User: The target is an ArsC family protein from Peptostreptococcus anaerobius, possibly a single domain of it. Its sequence is: MNTLICYKKCTTCKAVEKLMKDQAIDYGIREIDKDNPTKDELKKWKEMSGLDLKRFFNTSGKIYKEMGLSKKLKDIPEDEQFDMLASDGMLVKRPILLLDDSRIFVGPDVKKYLLGELDEDK

The starting minibinder, 94 residues long, is: SRRRAVREMEDAFENNGAELMEAALEILARNPRLRRLYEKLKRAYDKVDDGADLFRVFKRELERNPALRRVGREAARRFAGYDPEGARAFLRFL

The two are predicted to dock like this:
Amino acid sequence: MNTLICYKKCTTCKAVEKLMKDQAIDYGIREIDKDNPTKDELKKWKEMSGLDLKRFFNTSGKIYKEMGLSKKLKDIPEDEQFDMLASDGMLVKRPILLLDDSRIFVGPDVKKYLLGELDEDK
Amino acid sequence: SRRRAVREMEDAFENNGAELMEAALEILARNPRLRRLYEKLKRAYDKVDDGADLFRVFKRELERNPALRRVGREAARRFAGYDPEGARAFLRFL
């Protein structure tokens, strides 16, 4: 089952939903602010994605900016960073697309994947 | 290409929007002649909650205010510590 984790008012999330519907991709919606990711989920998703943990932060978000994380994040232990992300879904980067629990795309990579624009040479 | 440069810039804002804007705002804050531009970008920084939206504001102001181009180059150099690849894309975009 495919899951799109998003925020209702997010412009990027709205664009991703339109792309998924236009491509007839079945998916369930998980609202990031009402059913926020757990610490265990975030650890799993980081491992699955191979991304740096910072990529899971909404770095343009109000909470990120109010907490001064642009200057402080590098000095916060990784386990504490997971705790912060799990405490408030609005701190978590959206959208997140989970394909059959086997592949994950985070933030701008979701739209790139759906448009066939993702560079996968590794 | 121009489309690739724009896309890479949007990605940089999506991944490191606060860091990029803060660098630009710090530079703008030191120049009283750019106060109105500072205030406009500061307002966007405070109000916007998504990197794509923040990028759209920055891109629009860059097109309207050539002085932001020079500010952006200096901001990109400060930003390189956060995202070297994005910083290089930013310098190419400008």
């Amino acid at each position: 089952m495919n899951t799109l984790i998003c925020y209702k008012k997010c412009t990027t999330c709205k664009a991703v939903e339109k792309l998924m519907k236009d491509q007839a991709i079945d998916y369930g919606i998980r609202e990031i602010d009402k059913d926020n990711p757990t610490k265990d989920e975030l650890k799993k998703w980081k491992e699955m994605s191979g991304l740096d943990l910072k990529r899971f932060f909404n770095t343009s978000g109000k909470i990120y900016k109010e907490m001064g994380l642009s200057k402080k994040l590098k000095d916060i232990p990784e386990d504490e960073q997971f705790d912060m992300l799990a405490s408030d879904g609005m701190l978590v980067k959206r959208p997140i697309l989970l394909l059959d629990d086997s592949r994950i795309f985070v933030g701008p990579d979701v739209k790139k994947y759906l448009l066939g624009e993702l560079d996968e040479d590794k | 290409s121009r489309r690739r440069a724009v896309r890479e810039m949007e990605d940089a804002f999506e991944n490191n929007g606060a860091e990029l804007m803060e660098a630009a705002l710090e530079i703008l804050a030191r120049n009283p002649r750019l106060r109105r531009l500072y205030e406009k970008l500061k307002r966007a920084y405070d109000k916007v909650d998504d990197g794509a939206d923040l990028f759209r504001v920055f891109k629009r102001e860059l097109e309207r205010n050539p002085a932001l181009r020079r500010v952006g180059r200096e901001a990109a150099r400060r930003f390189a510590g956060y995202d070297p690849e994005g910083a290089r894309a930013f310098l190419r975009f400008l």

What is the site like?

Advisor: It is rich in positive charge, with target Lys54, Arg55, Lys65, Lys71, Lys93, Arg94 and Lys112 around a loop running from Asn58 to Gly61. Structures and changes in binding here are all computed, never measured. Each candidate is compared with the reference, the best design so far.

User: Would p.Glu14Tyr with p.Ala18Met count as affinity-maturing?

Advisor: No, predicted affinity erodes sharply, and no reliable pose emerges. In the reference, binder Glu14 pairs with target Lys93, while Ala18 bonds backbone to backbone with target Thr59. Larger side chains may crowd these spots.

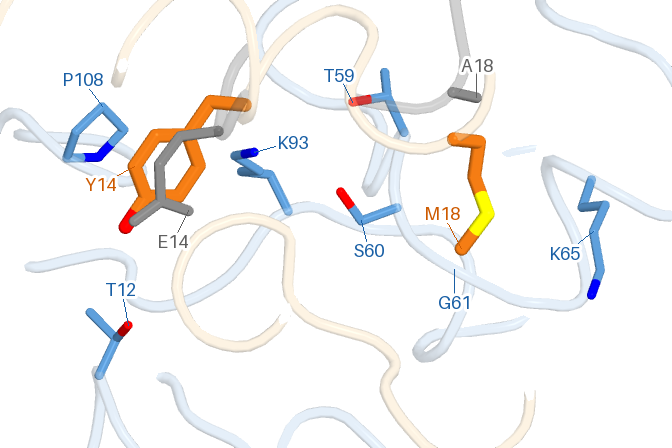
Swaps p.Glu14Tyr and p.Ala18Met near target Thr59, Lys65 and Lys93, with old side chains gray, new ones orange and target residues blue. In every panel, a dashed line is a polar contact in that particular model; only those that persist from model to model count as bonds in the text.

User: Do p.Phe13Asn and p.Tyr45Trp strengthen or weaken the complex?

Advisor: They weaken it greatly in the model. Binder Trp45 keeps tyrosine's hold on target Lys65, but Asn13 loses phenylalanine's backbone bond to target Ser60. Binder Asn15 and Gly17 also release target Thr59, suggesting a disturbed fit along that loop.

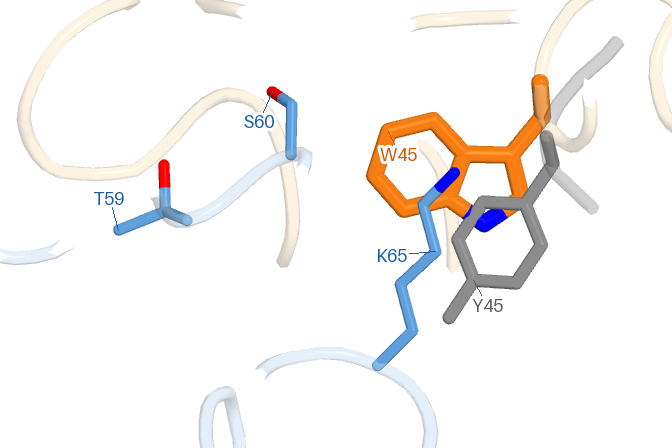
Swap p.Tyr45Trp with target Thr59, Ser60 and Lys65.

User: Is p.Glu14Met with p.Asp49Glu an upgrade?

Advisor: Yes, a predicted upgrade, and the new reference. Binder Met14, in the first helix, gives up the salt bridge to target Lys93 but keeps the backbone bond, and lies against Gly107 as well as Pro108. Binder Glu49 loses the bridge to target Arg94 and rests against Lys62. Added nonpolar contact may outweigh the lost charge pairs, though neither swap is tested alone.

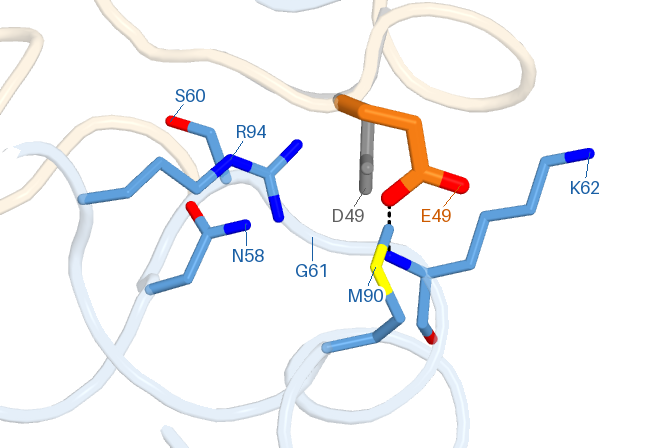
Swap p.Asp49Glu with target Asn58, Lys62 and Arg94.

User: Does the variant with p.Glu19Asp, p.Tyr45Ser and p.Asp53Glu show enhanced affinity?

Advisor: No, predicted affinity is much diminished, and the docking is uncertain. Binder Glu19 normally reaches target Lys54 and Tyr64, which shorter aspartate may not manage. Serine also removes the ring lying against target Lys65, and Glu53 lengthens the binder's link to target Thr11.

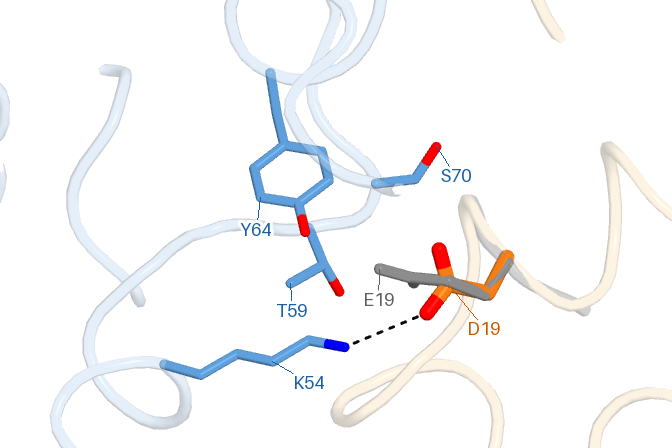
Swap p.Glu19Asp with target Lys54, Tyr64 and Ser70.

User: Would p.Asp11Trp, p.Ala18Ser and p.Glu19Asn mature affinity?

Advisor: No, computed affinity erodes badly. Neutral Trp11 and Asn19 cost the binder its salt bridges to target Lys112 and Lys54. Binder Ser18 bonds to the backbone of target Thr59, but lacks alanine's backbone-to-backbone link and its contact with target Tyr64.

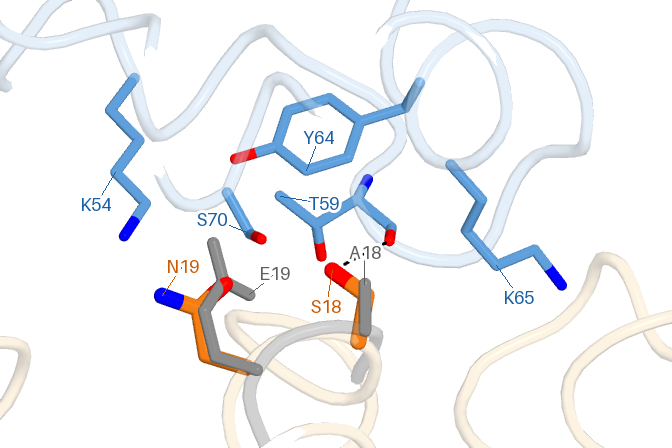
Swaps p.Ala18Ser and p.Glu19Asn with target Lys54, Thr59 and Tyr64.

User: What do p.Ala18Phe, p.Glu26Leu and p.Asp50Asn do to the complex?

Advisor: They are predicted to weaken it severely, leaving no dependable pose. Binder Glu26 only grazes target Lys71, so likelier causes are a ring in Ala18's close-fitting spot, or removing the charge that pairs binder Asp50 with target Arg94.

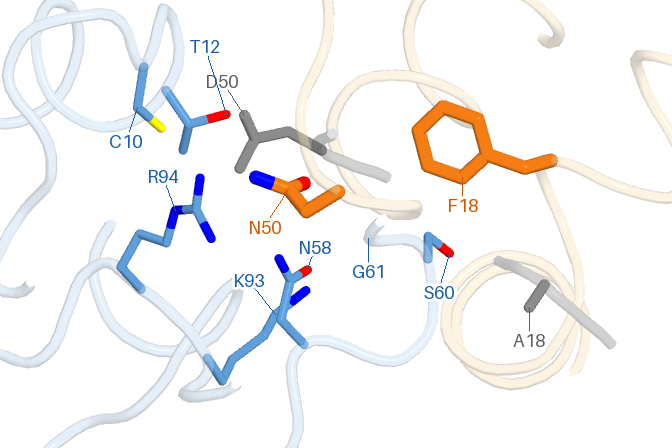
Swaps p.Asp50Asn and p.Ala18Phe with target Cys10, Ser60 and Arg94.

User: Are p.Asp11His, p.Tyr45Phe and p.Gly51Lys an upgrade?

Advisor: No, a steep predicted downgrade, without a convincing pose. The binder loses the acid facing target Lys112 and the hydroxyl of Tyr45. Binder Gly51 bonds through its backbone to target Ser60, and lysine there may bring unwelcome bulk and positive charge.

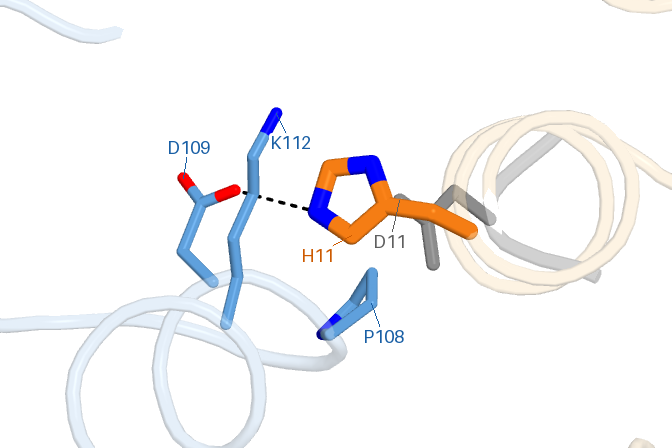
Swap p.Asp11His with target Pro108, Asp109 and Lys112.

User: Does p.Asp11His with p.Tyr45Glu enhance affinity?

Advisor: No, modelled affinity is greatly diminished. Binder His11 touches target Lys112 without aspartate's salt bridge. Binder Glu45 keeps tyrosine's contacts with target Lys65 but forms no charge pair. The lost bridge or the lost ring could be responsible.

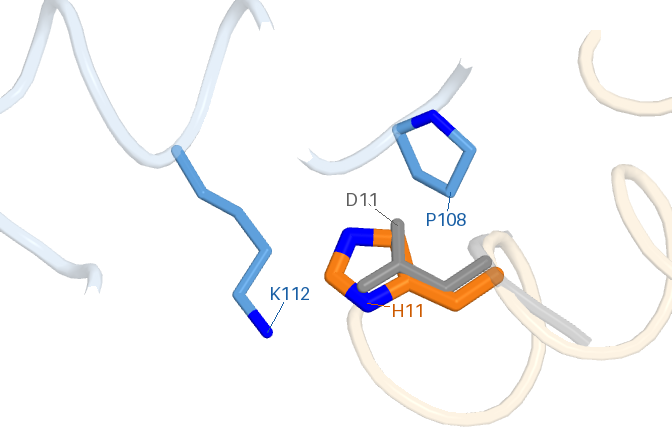
Swap p.Asp11His with target Pro108 and Lys112.

User: Would p.Leu37Ala, p.Val48His and p.Gly86Val be affinity-maturing?

Advisor: Yes, predicted affinity matures, and this becomes the reference. Binder His48 keeps valine's backbone bond to target Lys65, while positions 37 and 86 stay off the interface. Binder Asn16 gains a backbone bond to target Thr59, perhaps through a subtle shift, but the swapped residues' own contacts don't explain the gain.

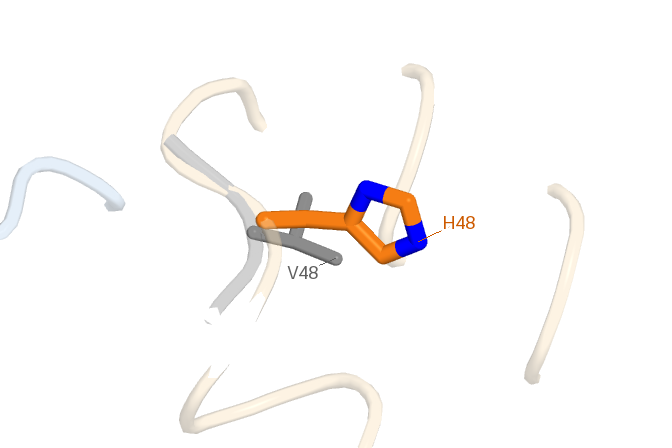
Swap p.Val48His, with no target residue near enough to draw.

User: Do p.Asp11Gln, p.Phe13Met and p.Gly17Ala strengthen or weaken the complex?

Advisor: They weaken it heavily in the prediction, and the binder has no clear placement. Glutamine cannot supply the charge that meets target Lys112. Binder Phe13 only brushes the target, but Gly17 bonds to target Thr59, where even a methyl group may intrude.

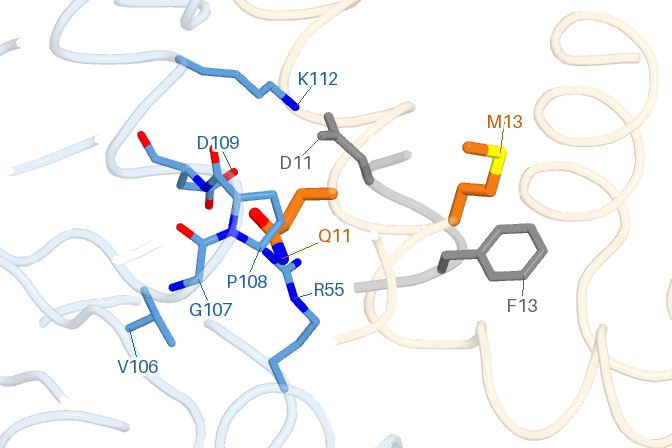
Swaps p.Asp11Gln and p.Phe13Met, overlaid on the reference pose, with target Arg55, Pro108 and Lys112.

User: Is p.Lys42Leu with p.Phe90Met an upgrade?

Advisor: No, more of a predicted sidegrade. Neither binder position has a lasting target contact before or after, and the reference stays.

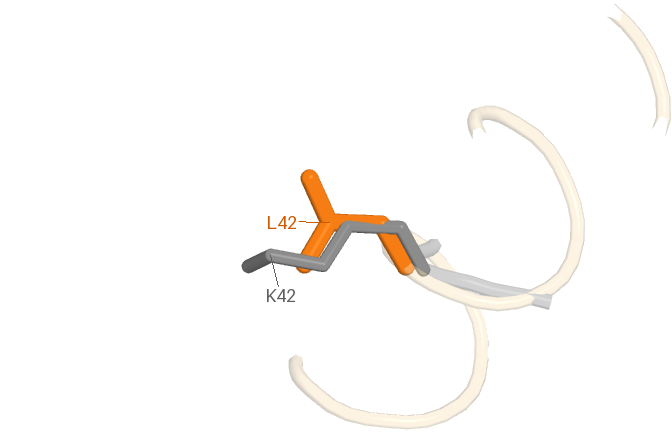
Swap p.Lys42Leu, with no target residue near enough to draw.

User: Does the p.Asp11Glu, p.Asn16Asp and p.Glu19His variant show enhanced affinity?

Advisor: No, computed affinity falls a long way. Binder Glu11 preserves the bridge to target Lys112. Binder Asp16 gains one to target Lys54 but releases Thr59, while binder His19 loses glutamate's links to target Lys54 and Tyr64. Bridges to target Lys71 and Arg94 also vanish, so moving the acid apparently fails to compensate.

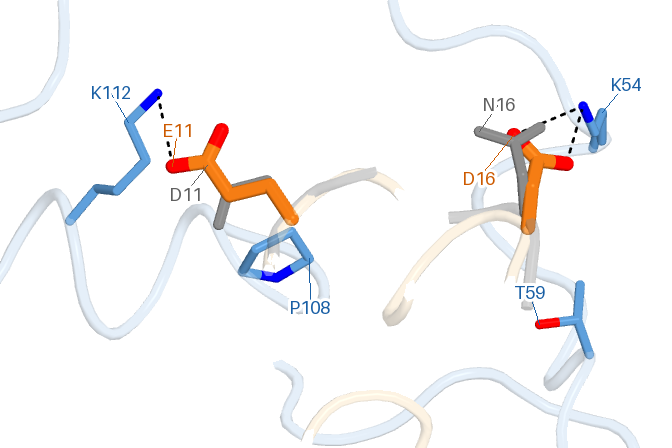
Swaps p.Asp11Glu and p.Asn16Asp with target Lys54, Thr59 and Lys112.

User: Would p.Asn31Leu and p.Gly81Arg mature affinity?

Advisor: No, predicted affinity stays about flat. These binder positions, in a loop and the fifth helix, make no persistent target contact with either the old or the new residues.

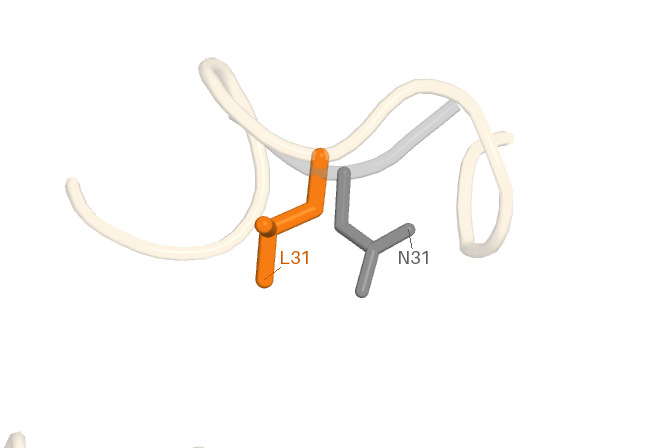
Swap p.Asn31Leu, with no target residue near enough to draw.

User: Do p.Asn15Asp, p.His48Tyr and p.Glu49Asp strengthen or weaken the complex?

Advisor: They weaken it in the model. Binder Asp15 trades a hydrogen bond to target Arg55 for salt bridges to Arg55 and Lys93. Binder Tyr48 keeps the backbone bond to target Lys65, and Asp49 regains its bond to target Lys62. The contacts look richer, so they don't explain the decline.

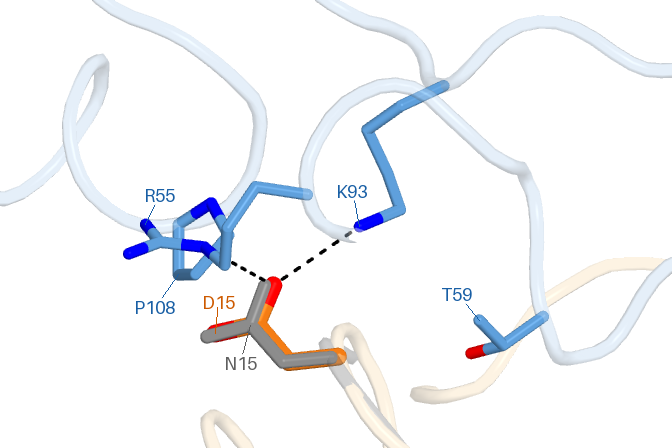
Swap p.Asn15Asp with target Arg55, Thr59 and Lys93.

User: Is p.Glu26Tyr with p.Leu54Gly an upgrade?

Advisor: No, a predicted downgrade. Binder Tyr26 drops a marginal contact with target Lys71. Glycine removes the leucine resting on target Ser60 and may loosen the binder's fourth helix, which could explain why nearby Asp50 loses its bridge to target Arg94.

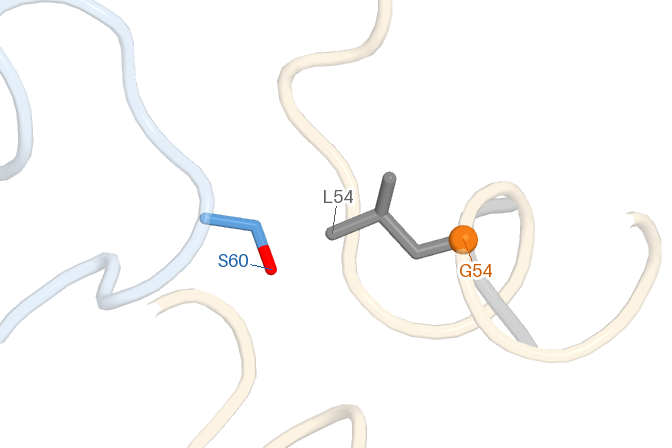
Swap p.Leu54Gly with target Ser60.

User: Does p.Arg7Asn with p.Met14Arg give enhanced affinity?

Advisor: No, it is predicted to be far lower, with no trustworthy pose. Binder Arg7 pairs with target Glu117, a charge match asparagine cannot make. Binder Met14 nestles against target Thr12 and Pro108, where arginine would put positive charge near target Lys93.

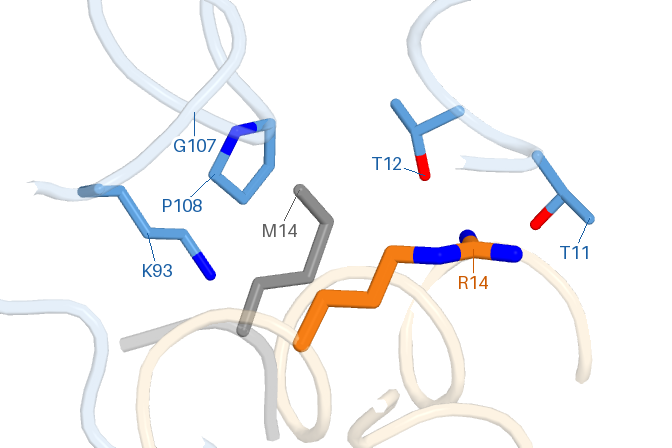
Swap p.Met14Arg with target Thr12, Lys93 and Pro108.

User: Would p.Asn15Asp with p.Gly17Ser be affinity-maturing?

Advisor: No, modelled affinity erodes steeply. Binder Asp15 again bridges to target Arg55 and Lys93, and Ser17 adds hydrogen bonds to target Thr59 and Ser60. Yet binder residues 15, 16 and 18 lose their backbone bonds to Thr59. Those survive in the earlier Asp15 candidate, which suggests that serine displaces this segment.

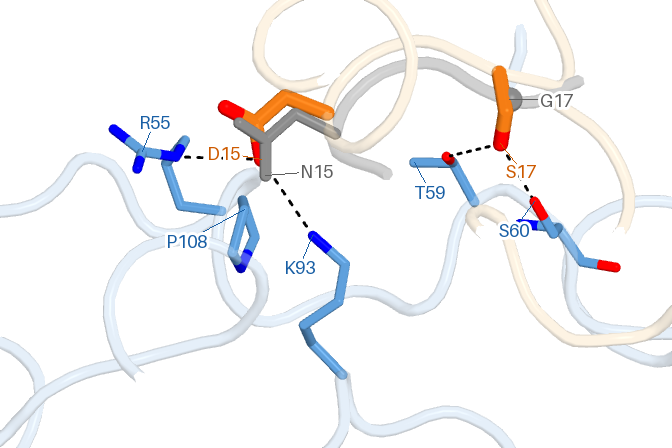
Swaps p.Asn15Asp and p.Gly17Ser with target Arg55, Thr59, Ser60 and Lys93.

User: Do p.Arg7Gly, p.Glu22Ser and p.Asp50Tyr strengthen or weaken the complex?

Advisor: They are predicted to weaken it drastically, and the pose is unresolved. The swaps remove the binder charges that pair with target Glu117, Lys71 and Arg94, respectively, though their separate costs are unknown.

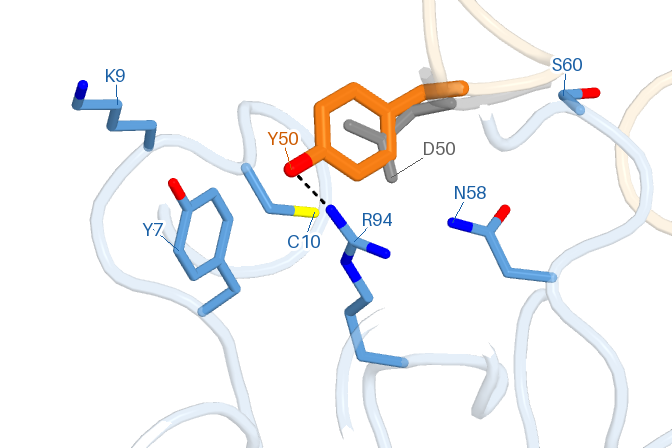
Swap p.Asp50Tyr with target Cys10, Asn58 and Arg94.

User: Which design comes out best?

Advisor: The one carrying p.Glu14Met, p.Leu37Ala, p.Val48His, p.Asp49Glu and p.Gly86Val. It has a confidently modelled interface and is predicted to bind far better than the start. Its sequence is: SRRRAVREMEDAFMNNGAELMEAALEILARNPRLRRAYEKLKRAYDKHEDGADLFRVFKRELERNPALRRVGREAARRFAGYDPEVARAFLRFL

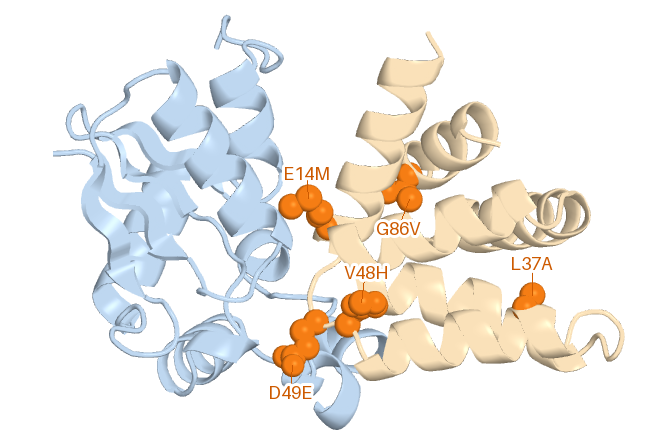
The final complex, with the target pale blue, the binder pale orange and side chains that differ from the start as orange spheres.

User: What does this target want from a binder?

Advisor: The predictions favor a close backbone fit to target Thr59, made by binder Asn15, Asn16, Gly17 and Ala18, with positions 17 and 18 kept small. Around it, they favor binder acids at 11, 19, 22 and 50, facing target Lys112, Lys54, Lys71 and Arg94, and binder Arg7 facing target Glu117. Nonpolar contact comes from binder Met14 on target Pro108, Tyr45 on target Lys65 and Leu54 on target Ser60, where binder Gly51 also bonds.

The predictions argue against stripping those charge pairs, crowding the target loop, or adding salt bridges at the expense of backbone fit. Since every candidate combines swaps, these single-position preferences remain inferences.